# Antibody variants against the pyocin activator protein PrtN

An arginine on a helix of PrtN, the pyocin activator protein of Gammaproteobacteria, marked the site studied here. Acidic and hydrophobic side chains surrounded it, and a loop with two prolines lay alongside. The binder was an antibody Fv, with residues labelled heavy or light and numbered sequentially along each chain. All structures, and all gains, losses and ties in binding, were computed rather than measured.

Target sequence: MMTVPFANSSIASLISVKFNHAPLISVVDIAVEYLGLTPSTAKRKARNNELPFPVFRLSDSQKAPWLVTFEHFVEYVERVASMSHNDWICMQC

Starting Fv: VH: EVTLKESGPALVKPTQTLTLTCTFSGFSLATERVVAGWIRQPPGKALEWLANILYEDFKFYNPSLKNRLTISKDTSKNQVVLTMTNMDPVDTATYYCARENLFSFDVWGQGTMVTVSS VL: DIQMTQSPSSLSASVGDRVTITCLASEDIRAFLAWYQQKPGKAPKLLIYAASRLQSGVPSRFSGSGSGTDYTLTISSLQPEDFATYYCQQGVFFPFTFGGGTKVEIK

The two are predicted to dock like this:
Amino acid sequence: MMTVPFANSSIASLISVKFNHAPLISVVDIAVEYLGLTPSTAKRKARNNELPFPVFRLSDSQKAPWLVTFEHFVEYVERVASMSHNDWICMQC
Amino acid sequence: EVTLKESGPALVKPTQTLTLTCTFSGFSLATERVVAGWIRQPPGKALEWLANILYEDFKFYNPSLKNRLTISKDTSKNQVVLTMTNMDPVDTATYYCARENLFSFDVWGQGTMVTVSS
Amino acid sequence: DIQMTQSPSSLSASVGDRVTITCLASEDIRAFLAWYQQKPGKAPKLLIYAASRLQSGVPSRFSGSGSGTDYTLTISSLQPEDFATYYCQQGVFFPFTFGGGTKVEIK
Repeated sequence: MMTVPFANSSIASLISVKFNHAPLISVVDIAVEYLGLTPSTAKRKARNNELPFPVFRLSDSQKAPWLVTFEHFVEYVERVASMSHNDWICMQC
Repeated sequence: EVTLKESGPALVKPTQTLTLTCTFSGFSLATERVVAGWIRQPPGKALEWLANILYEDFKFYNPSLKNRLTISKDTSKNQVVLTMTNMDPVDTATYYCARENLFSFDVWGQGTMVTVSS
Repeated sequence: DIQMTQSPSSLSASVGDRVTITCLASEDIRAFLAWYQQKPGKAPKLLIYAASRLQSGVPSRFSGSGSGTDYTLTISSLQPEDFATYYCQQGVFFPFTFGGGTKVEIK
């Protein structure tokens, strides 16, 4: 299969386990762990809408954490993985 | 074969609002997941990214344009539309629509030259 | 915003020459880099995506390499149709940004 369905994919299941089945994931945690950003850089990019996935906060408080939905983060992960996968698939052509 | 074509006015007066339309041929915006964007190029200058619209209508804008931009899809007409308010002579450029795939723009329209002058 | 610095801004070369163009990003772009070719009066054409992947229909004399902040486009044997302006673009964070361009001219 050249594309992976967003819901119920093995990547989605593994990410769900990783984040304790949370429907909303901390943007700062993702950015620090997977994007190589400092917490302050992650917050600035979130505020400025610079991250490659939609982000939001549940309140206007400056203390409210930046969040991404599980669905949007999985979509991003699968797009990045597809970049490497498409390369591999093309080599098999 | 996917093709994109820009349409809109060639001449706009300062302070007016520019509306550009990108028409897709060769696939359907209603049924296909696509990311589209707009890029401009002032005469003799580098390319500048303006906006992307993702599937499910998530939108990203170049912050340097201070909320002057609105991007939208009209799936019934197979079109992506860019609106840019308060045009100024510095906005004179060729405007391109393009399909974004894998964080790159793999299909481009021919471009439309927009001149902003009195 | 991630600044993309291309060098050189222009170069002159002969058919058959090996041409190297560099693109320097102001921060790590994790190989989210594209190269475009643009001829006068025409839209840009994608050559390379993901730093090193050749776009379908692009001749194999074009290749891309690099990582982190430093990226290179190489044309192994310049052909008459390769005289154009070349742009790099990062796609790792918004806003997407382009280099200033490198004009390749016939000597």

In the starting model, that arginine, target Arg79, formed a salt bridge with heavy Glu100 and lay against heavy Phe103. Each candidate was built on the running best and compared with it, and swaps were carried forward only where stated.

## Heavy CDR-H2 beside target His72

The first candidate carried heavy Phe58Asn, replacing a CDR-H2 ring that rested on target Pro54 and His72. It was predicted to bind more tightly than the start and became the running best. The asparagine kept both contacts and added a hydrogen bond to His72, while heavy Leu102 gained contact with target Ser82. A small amide probably suited the polar histidine better than a phenyl ring did.

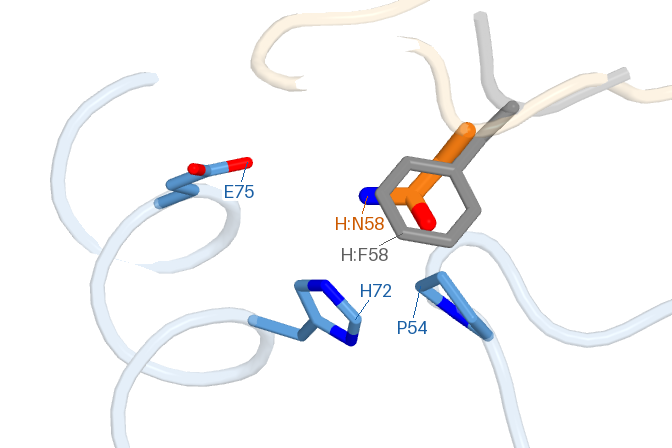
Heavy Phe58Asn is shown near target Pro54, His72 and Glu75, with the old side chain gray, the new one orange and target residues blue. The close-ups each come from a single predicted structure, whose polar contacts are dashed; a bond that most other predictions lack is treated as absent in the text.

## The light-chain loops and heavy CDR-H3

Light Arg30Glu reversed the charge of a CDR-L1 residue that only grazed target Leu35. Predicted engagement was severely impaired, and the glutamate could not be placed reliably. So faint an original contact did not explain the size of the loss.

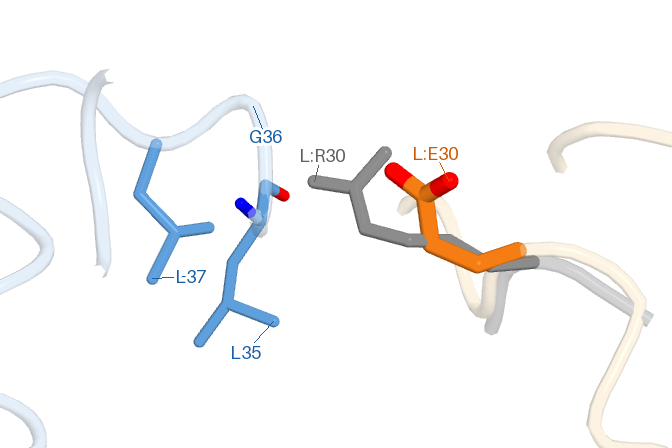
Light Arg30Glu is shown with target Leu35, Gly36 and Leu37.

Heavy Phe103Gln was paired with light Phe93Tyr. The heavy ring, in CDR-H3, lay against target Tyr76, Arg79, Val80 and Met83; the light ring, in CDR-L3, sat among target Leu37, Lys45, Glu50, Leu51 and Pro52. Introducing both swaps sharply lowered computed binding and left the geometry uncertain. Each brought a polar group to a largely nonpolar contact, a plausible cost, but their effects could not be separated.

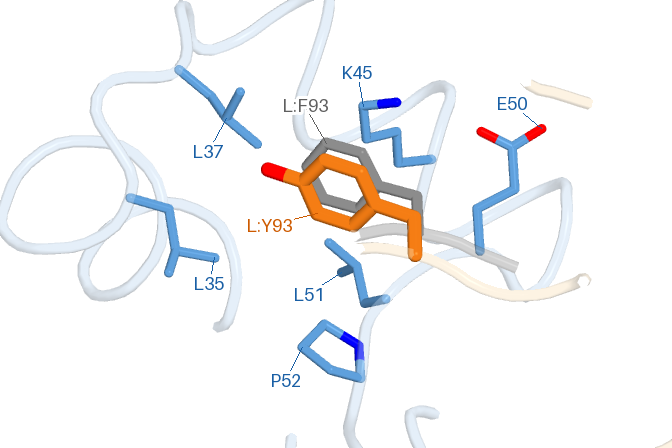
Light Phe93Tyr is shown among target Leu35, Leu37, Lys45, Glu50, Leu51 and Pro52.

Light Phe94Ile altered a CDR-L3 residue that leaned on target Glu50 and Pro52 and shared a backbone-to-backbone hydrogen bond with Glu50. This candidate was predicted to bind more loosely. Isoleucine preserved the Glu50 interactions but lost Pro52, and heavy Phe60 traded contact with target Asn49 for Pro52. A branched side chain apparently covered the proline less well than a flat ring.

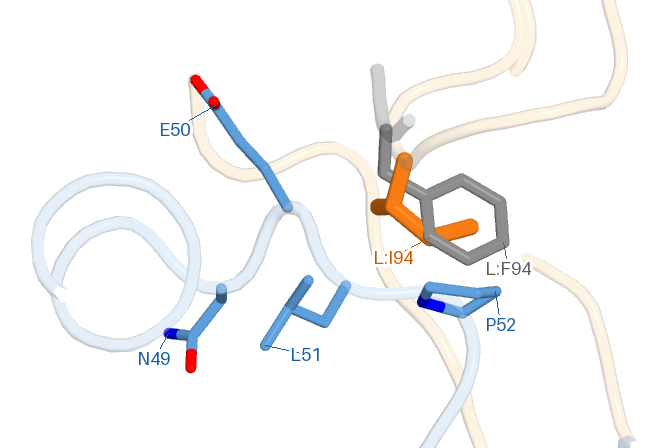
Light Phe94Ile is shown beside target Asn49, Glu50, Leu51 and Pro52.

The next candidate combined heavy Phe103Leu, on the helical patch around target Val80, with light Glu27Asp, which shortened the CDR-L1 side chain salt-bridged to target Lys45. Its modelled engagement was greatly impaired. No dependable contacts emerged, although reduced reach at both positions was a possible cause.

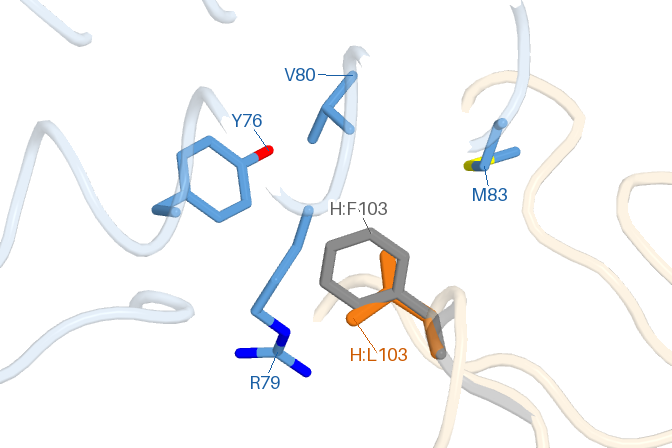
Heavy Phe103Leu is laid onto the earlier design's pose, with target Tyr76, Arg79, Val80 and Met83.

Light Arg30Lys retained the positive charge at the position that skimmed target Leu35. Introducing it lowered predicted binding, though less than glutamate had, and the lysine's placement was unresolved. Charge may therefore have mattered, along with the length or shape of arginine, but the contacts offered no clear mechanism.

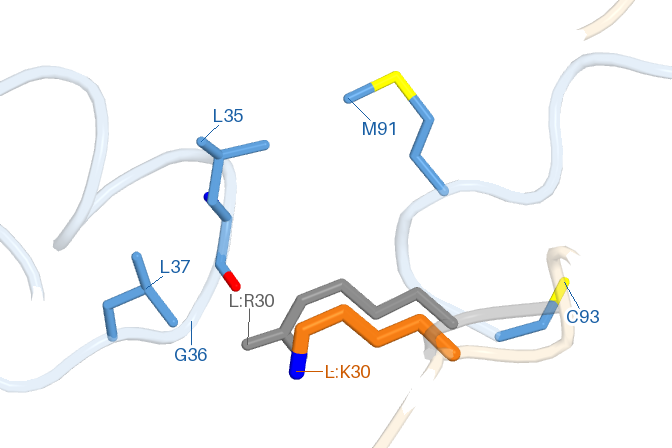
Light Arg30Lys is shown with target Leu35, Gly36, Leu37, Met91 and Cys93.

Heavy Phe103Ile and light Phe93Gln together replaced the ring on the target helix and the ring between target Leu37 and Pro52. The candidate was expected to bind far more loosely, and neither new residue had a trustworthy position. Loss of broad aromatic packing was a likely reason, with each swap's share unknown.

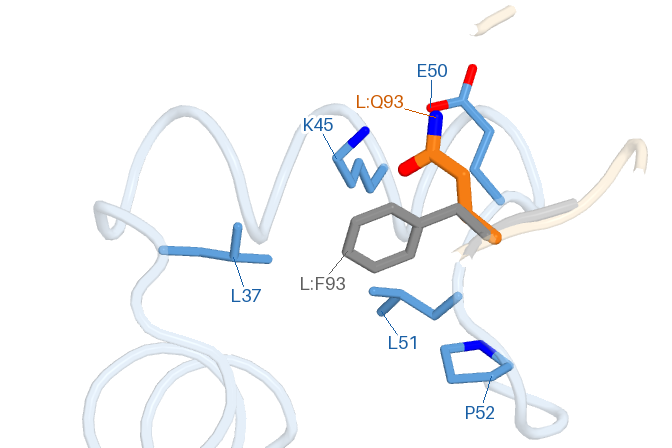
Light Phe93Gln is overlaid on the earlier design's pose, among target Leu37, Lys45, Glu50, Leu51 and Pro52.

Light Phe94Trp enlarged the ring that met target Glu50 and Pro52. With this swap, predicted engagement was heavily impaired, and the model gave no firm arrangement. Aromatic character alone seemed insufficient; the indole may have been too bulky so close to the backbone hydrogen bond.

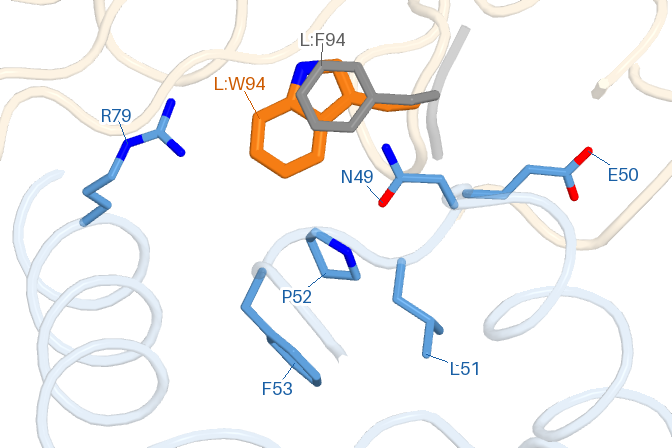
Light Phe94Trp is shown with target Asn49 through Phe53 and Arg79.

Heavy Phe103Leu was then tried alone, at the contact with target Tyr76, Arg79, Val80 and Met83. Introducing it lowered computed binding. The leucine's contacts were uncertain, but hydrophobicity evidently could not stand in for the ring's broad face. The loss was milder than when light Glu27Asp accompanied it, suggesting that the aspartate had carried its own cost.

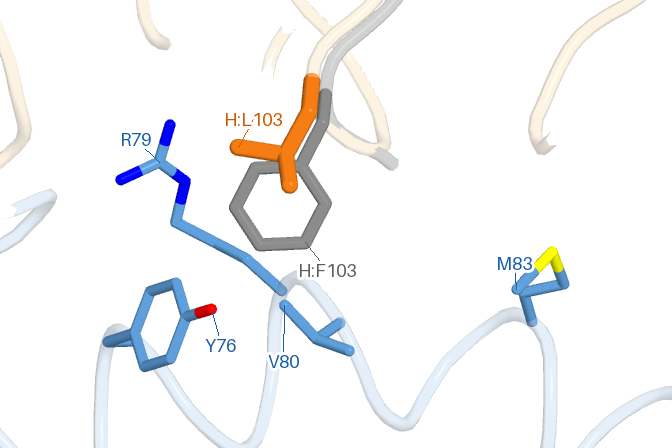
Heavy Phe103Leu is shown against target Tyr76, Arg79, Val80 and Met83.

Light Glu27Asn put a shorter, neutral amide in place of the acid paired with target Lys45. This candidate was predicted to bind much more loosely. Its interface could not be modelled with confidence, but giving up the salt bridge was a reasonable explanation in this background.

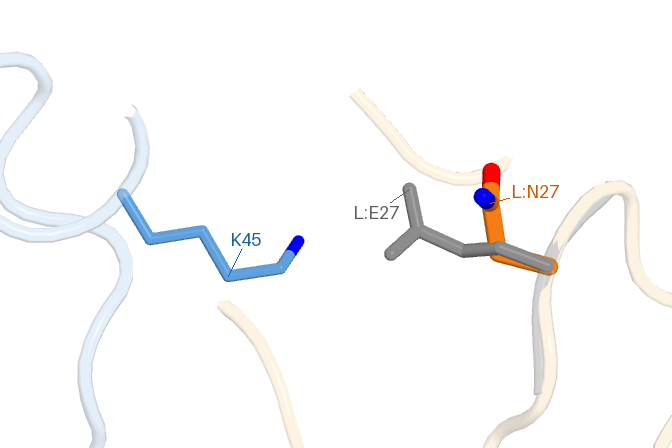
Light Glu27Asn is laid onto the earlier design's pose, opposite target Lys45.

Light Phe94Lys exchanged the ring on target Glu50 and Pro52 for a flexible, positive side chain. Modelled engagement was strongly impaired, and the lysine had no well-defined position. Any attraction to Glu50 apparently failed to repay the loss of ring packing.

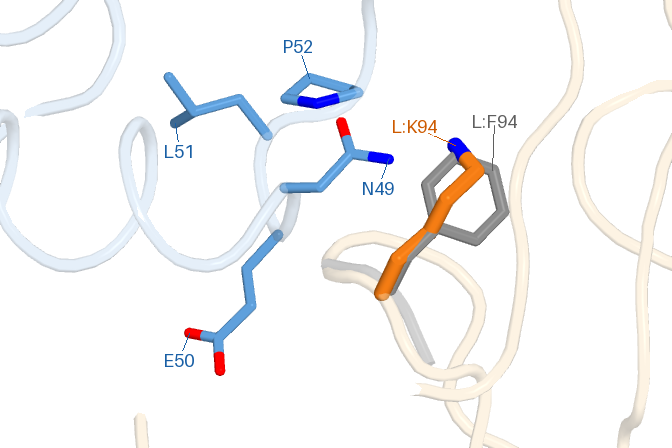
Light Phe94Lys is shown beside target Asn49, Glu50, Leu51 and Pro52.

## The acidic stretch of the target helix

Heavy Tyr55Lys changed a CDR-H2 residue that, in the running best, rested against target Glu75 and Arg79. The candidate was predicted to bind about as well as the running best and was not carried forward. Lysine made only glancing contact with Glu75. Either the tyrosine's packing contributed little, or a positive charge near the target's acids offset its removal.

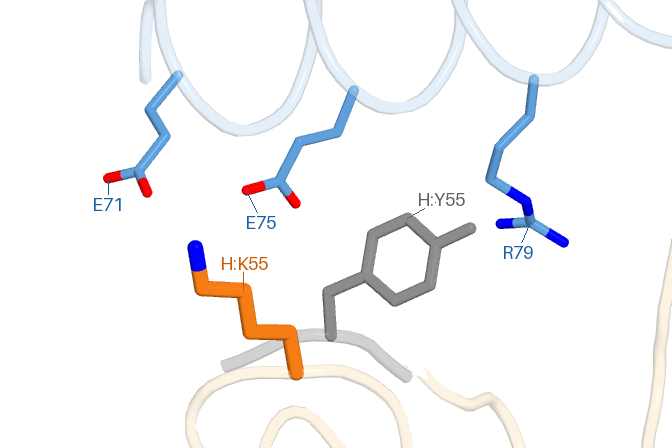
Heavy Tyr55Lys is shown with target Glu71, Glu75 and Arg79.

## The target's proline loop and adjoining helix

Light Arg30Leu and light Phe94Leu placed leucines at the marginal contact with target Leu35 and at the ring contact with target Glu50 and Pro52. Introducing the pair lowered expected binding steeply and yielded no reliable structure. This agreed with the single swaps at both positions, without showing which leucine cost more.

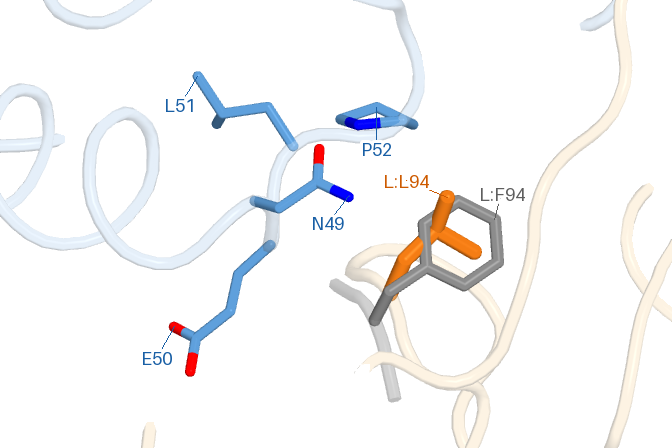
Light Phe94Leu is shown next to target Asn49, Glu50, Leu51 and Pro52.

Heavy Phe103Ala cut the ring on the target helix back to a methyl group, while light Arg53Gly removed a CDR-L2 side chain that lay against target Asp87 and formed a salt bridge with it. The candidate was predicted to bind far more loosely, with its contacts undetermined. Lost packing, lost charge pairing and glycine's flexibility could all have contributed.

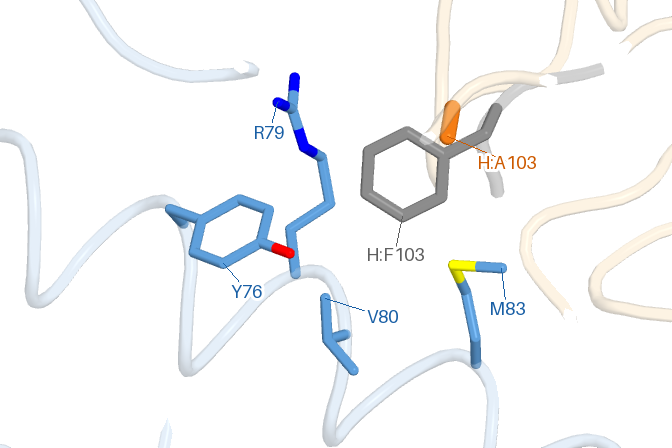
Heavy Phe103Ala is shown facing target Tyr76, Arg79, Val80 and Met83.

Heavy Leu54Trp enlarged a CDR-H2 residue that scarcely reached target Arg79, and light Phe94Tyr added a hydroxyl to the ring on target Glu50 and Pro52. With both swaps, predicted engagement was enhanced, and this candidate became the running best. The tryptophan settled on target Phe53 and Pro54, while the tyrosine kept its predecessor's packing and backbone hydrogen bond.

Other contacts shifted too. Heavy Glu56 replaced heavy Asn58 as the hydrogen-bond partner of target His72, heavy Lys59 gained a backbone hydrogen bond to target Asn49, and heavy Leu102 moved from target Ser82 to Arg79. Light Glu27 lost its salt bridge to target Lys45, so that pairing appeared dispensable here. Fuller coverage of the loop plausibly explained the gain, but neither swap was tested alone.

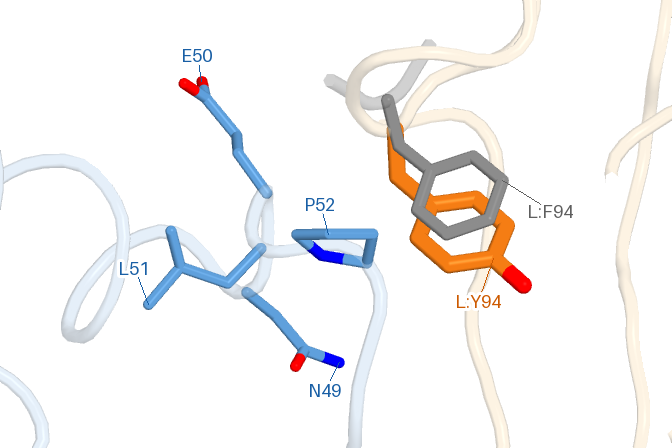
Light Phe94Tyr is shown beside target Asn49, Glu50, Leu51 and Pro52.

## Heavy CDR-H1

Heavy Val35Ile added one carbon to a CDR-H1 residue that had no persistent contact with the target. Introducing it raised predicted binding, and the swap was kept. The isoleucine only brushed target Arg79, too little to account for the gain; it may instead have supported neighbouring antibody loops.

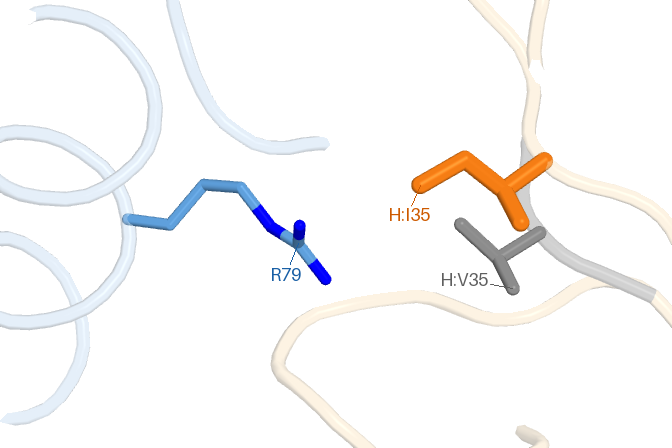
Heavy Val35Ile is shown near target Arg79.

## The interface as a whole

The best design overall carried heavy Val35Ile, Leu54Trp and Phe58Asn with light Phe94Tyr. It was predicted to bind far more tightly than the start, although confidence in its modelled interface was only moderate.

Final Fv: VH: EVTLKESGPALVKPTQTLTLTCTFSGFSLATERVIAGWIRQPPGKALEWLANIWYEDNKFYNPSLKNRLTISKDTSKNQVVLTMTNMDPVDTATYYCARENLFSFDVWGQGTMVTVSS VL: DIQMTQSPSSLSASVGDRVTITCLASEDIRAFLAWYQQKPGKAPKLLIYAASRLQSGVPSRFSGSGSGTDYTLTISSLQPEDFATYYCQQGVFYPFTFGGGTKVEIK

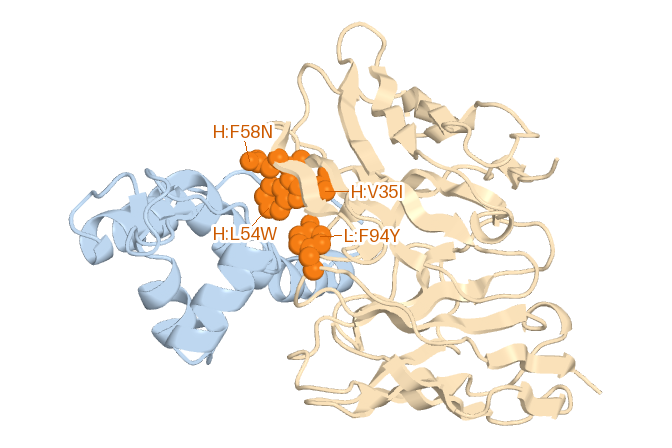
The whole final complex is shown with the target pale blue, the binder pale orange and side chains that differ from the start as orange spheres.

The predictions favored a binder that laid aromatic rings on both the helix and the proline loop of PrtN. On the helix, heavy Phe103 covered target Tyr76, Arg79, Val80 and Met83, and leucine was an inadequate substitute. On the loop, light position 94 suited a six-membered ring, phenylalanine or tyrosine, against target Pro52, alongside the backbone hydrogen bond to target Glu50. Light Phe93 and heavy Trp54 extended this packing, although the evidence for each came only from paired swaps.

Around those rings, the predictions favored asparagine over phenylalanine at heavy 58, isoleucine over valine at heavy 35, and retention of light Arg30 and Glu27, whose value the final contacts did not explain. Heavy 55 accepted tyrosine or lysine. Salt bridges from heavy Arg33 to target Glu71 and Glu75, and from heavy Glu100 to target Arg79, were present in the final model but untested. The changes to avoid, on these estimates, were removing the ring at heavy 103, placing aliphatic, charged or bicyclic side chains at light 94, and replacing the charged residues at light 27 and 30, even conservatively.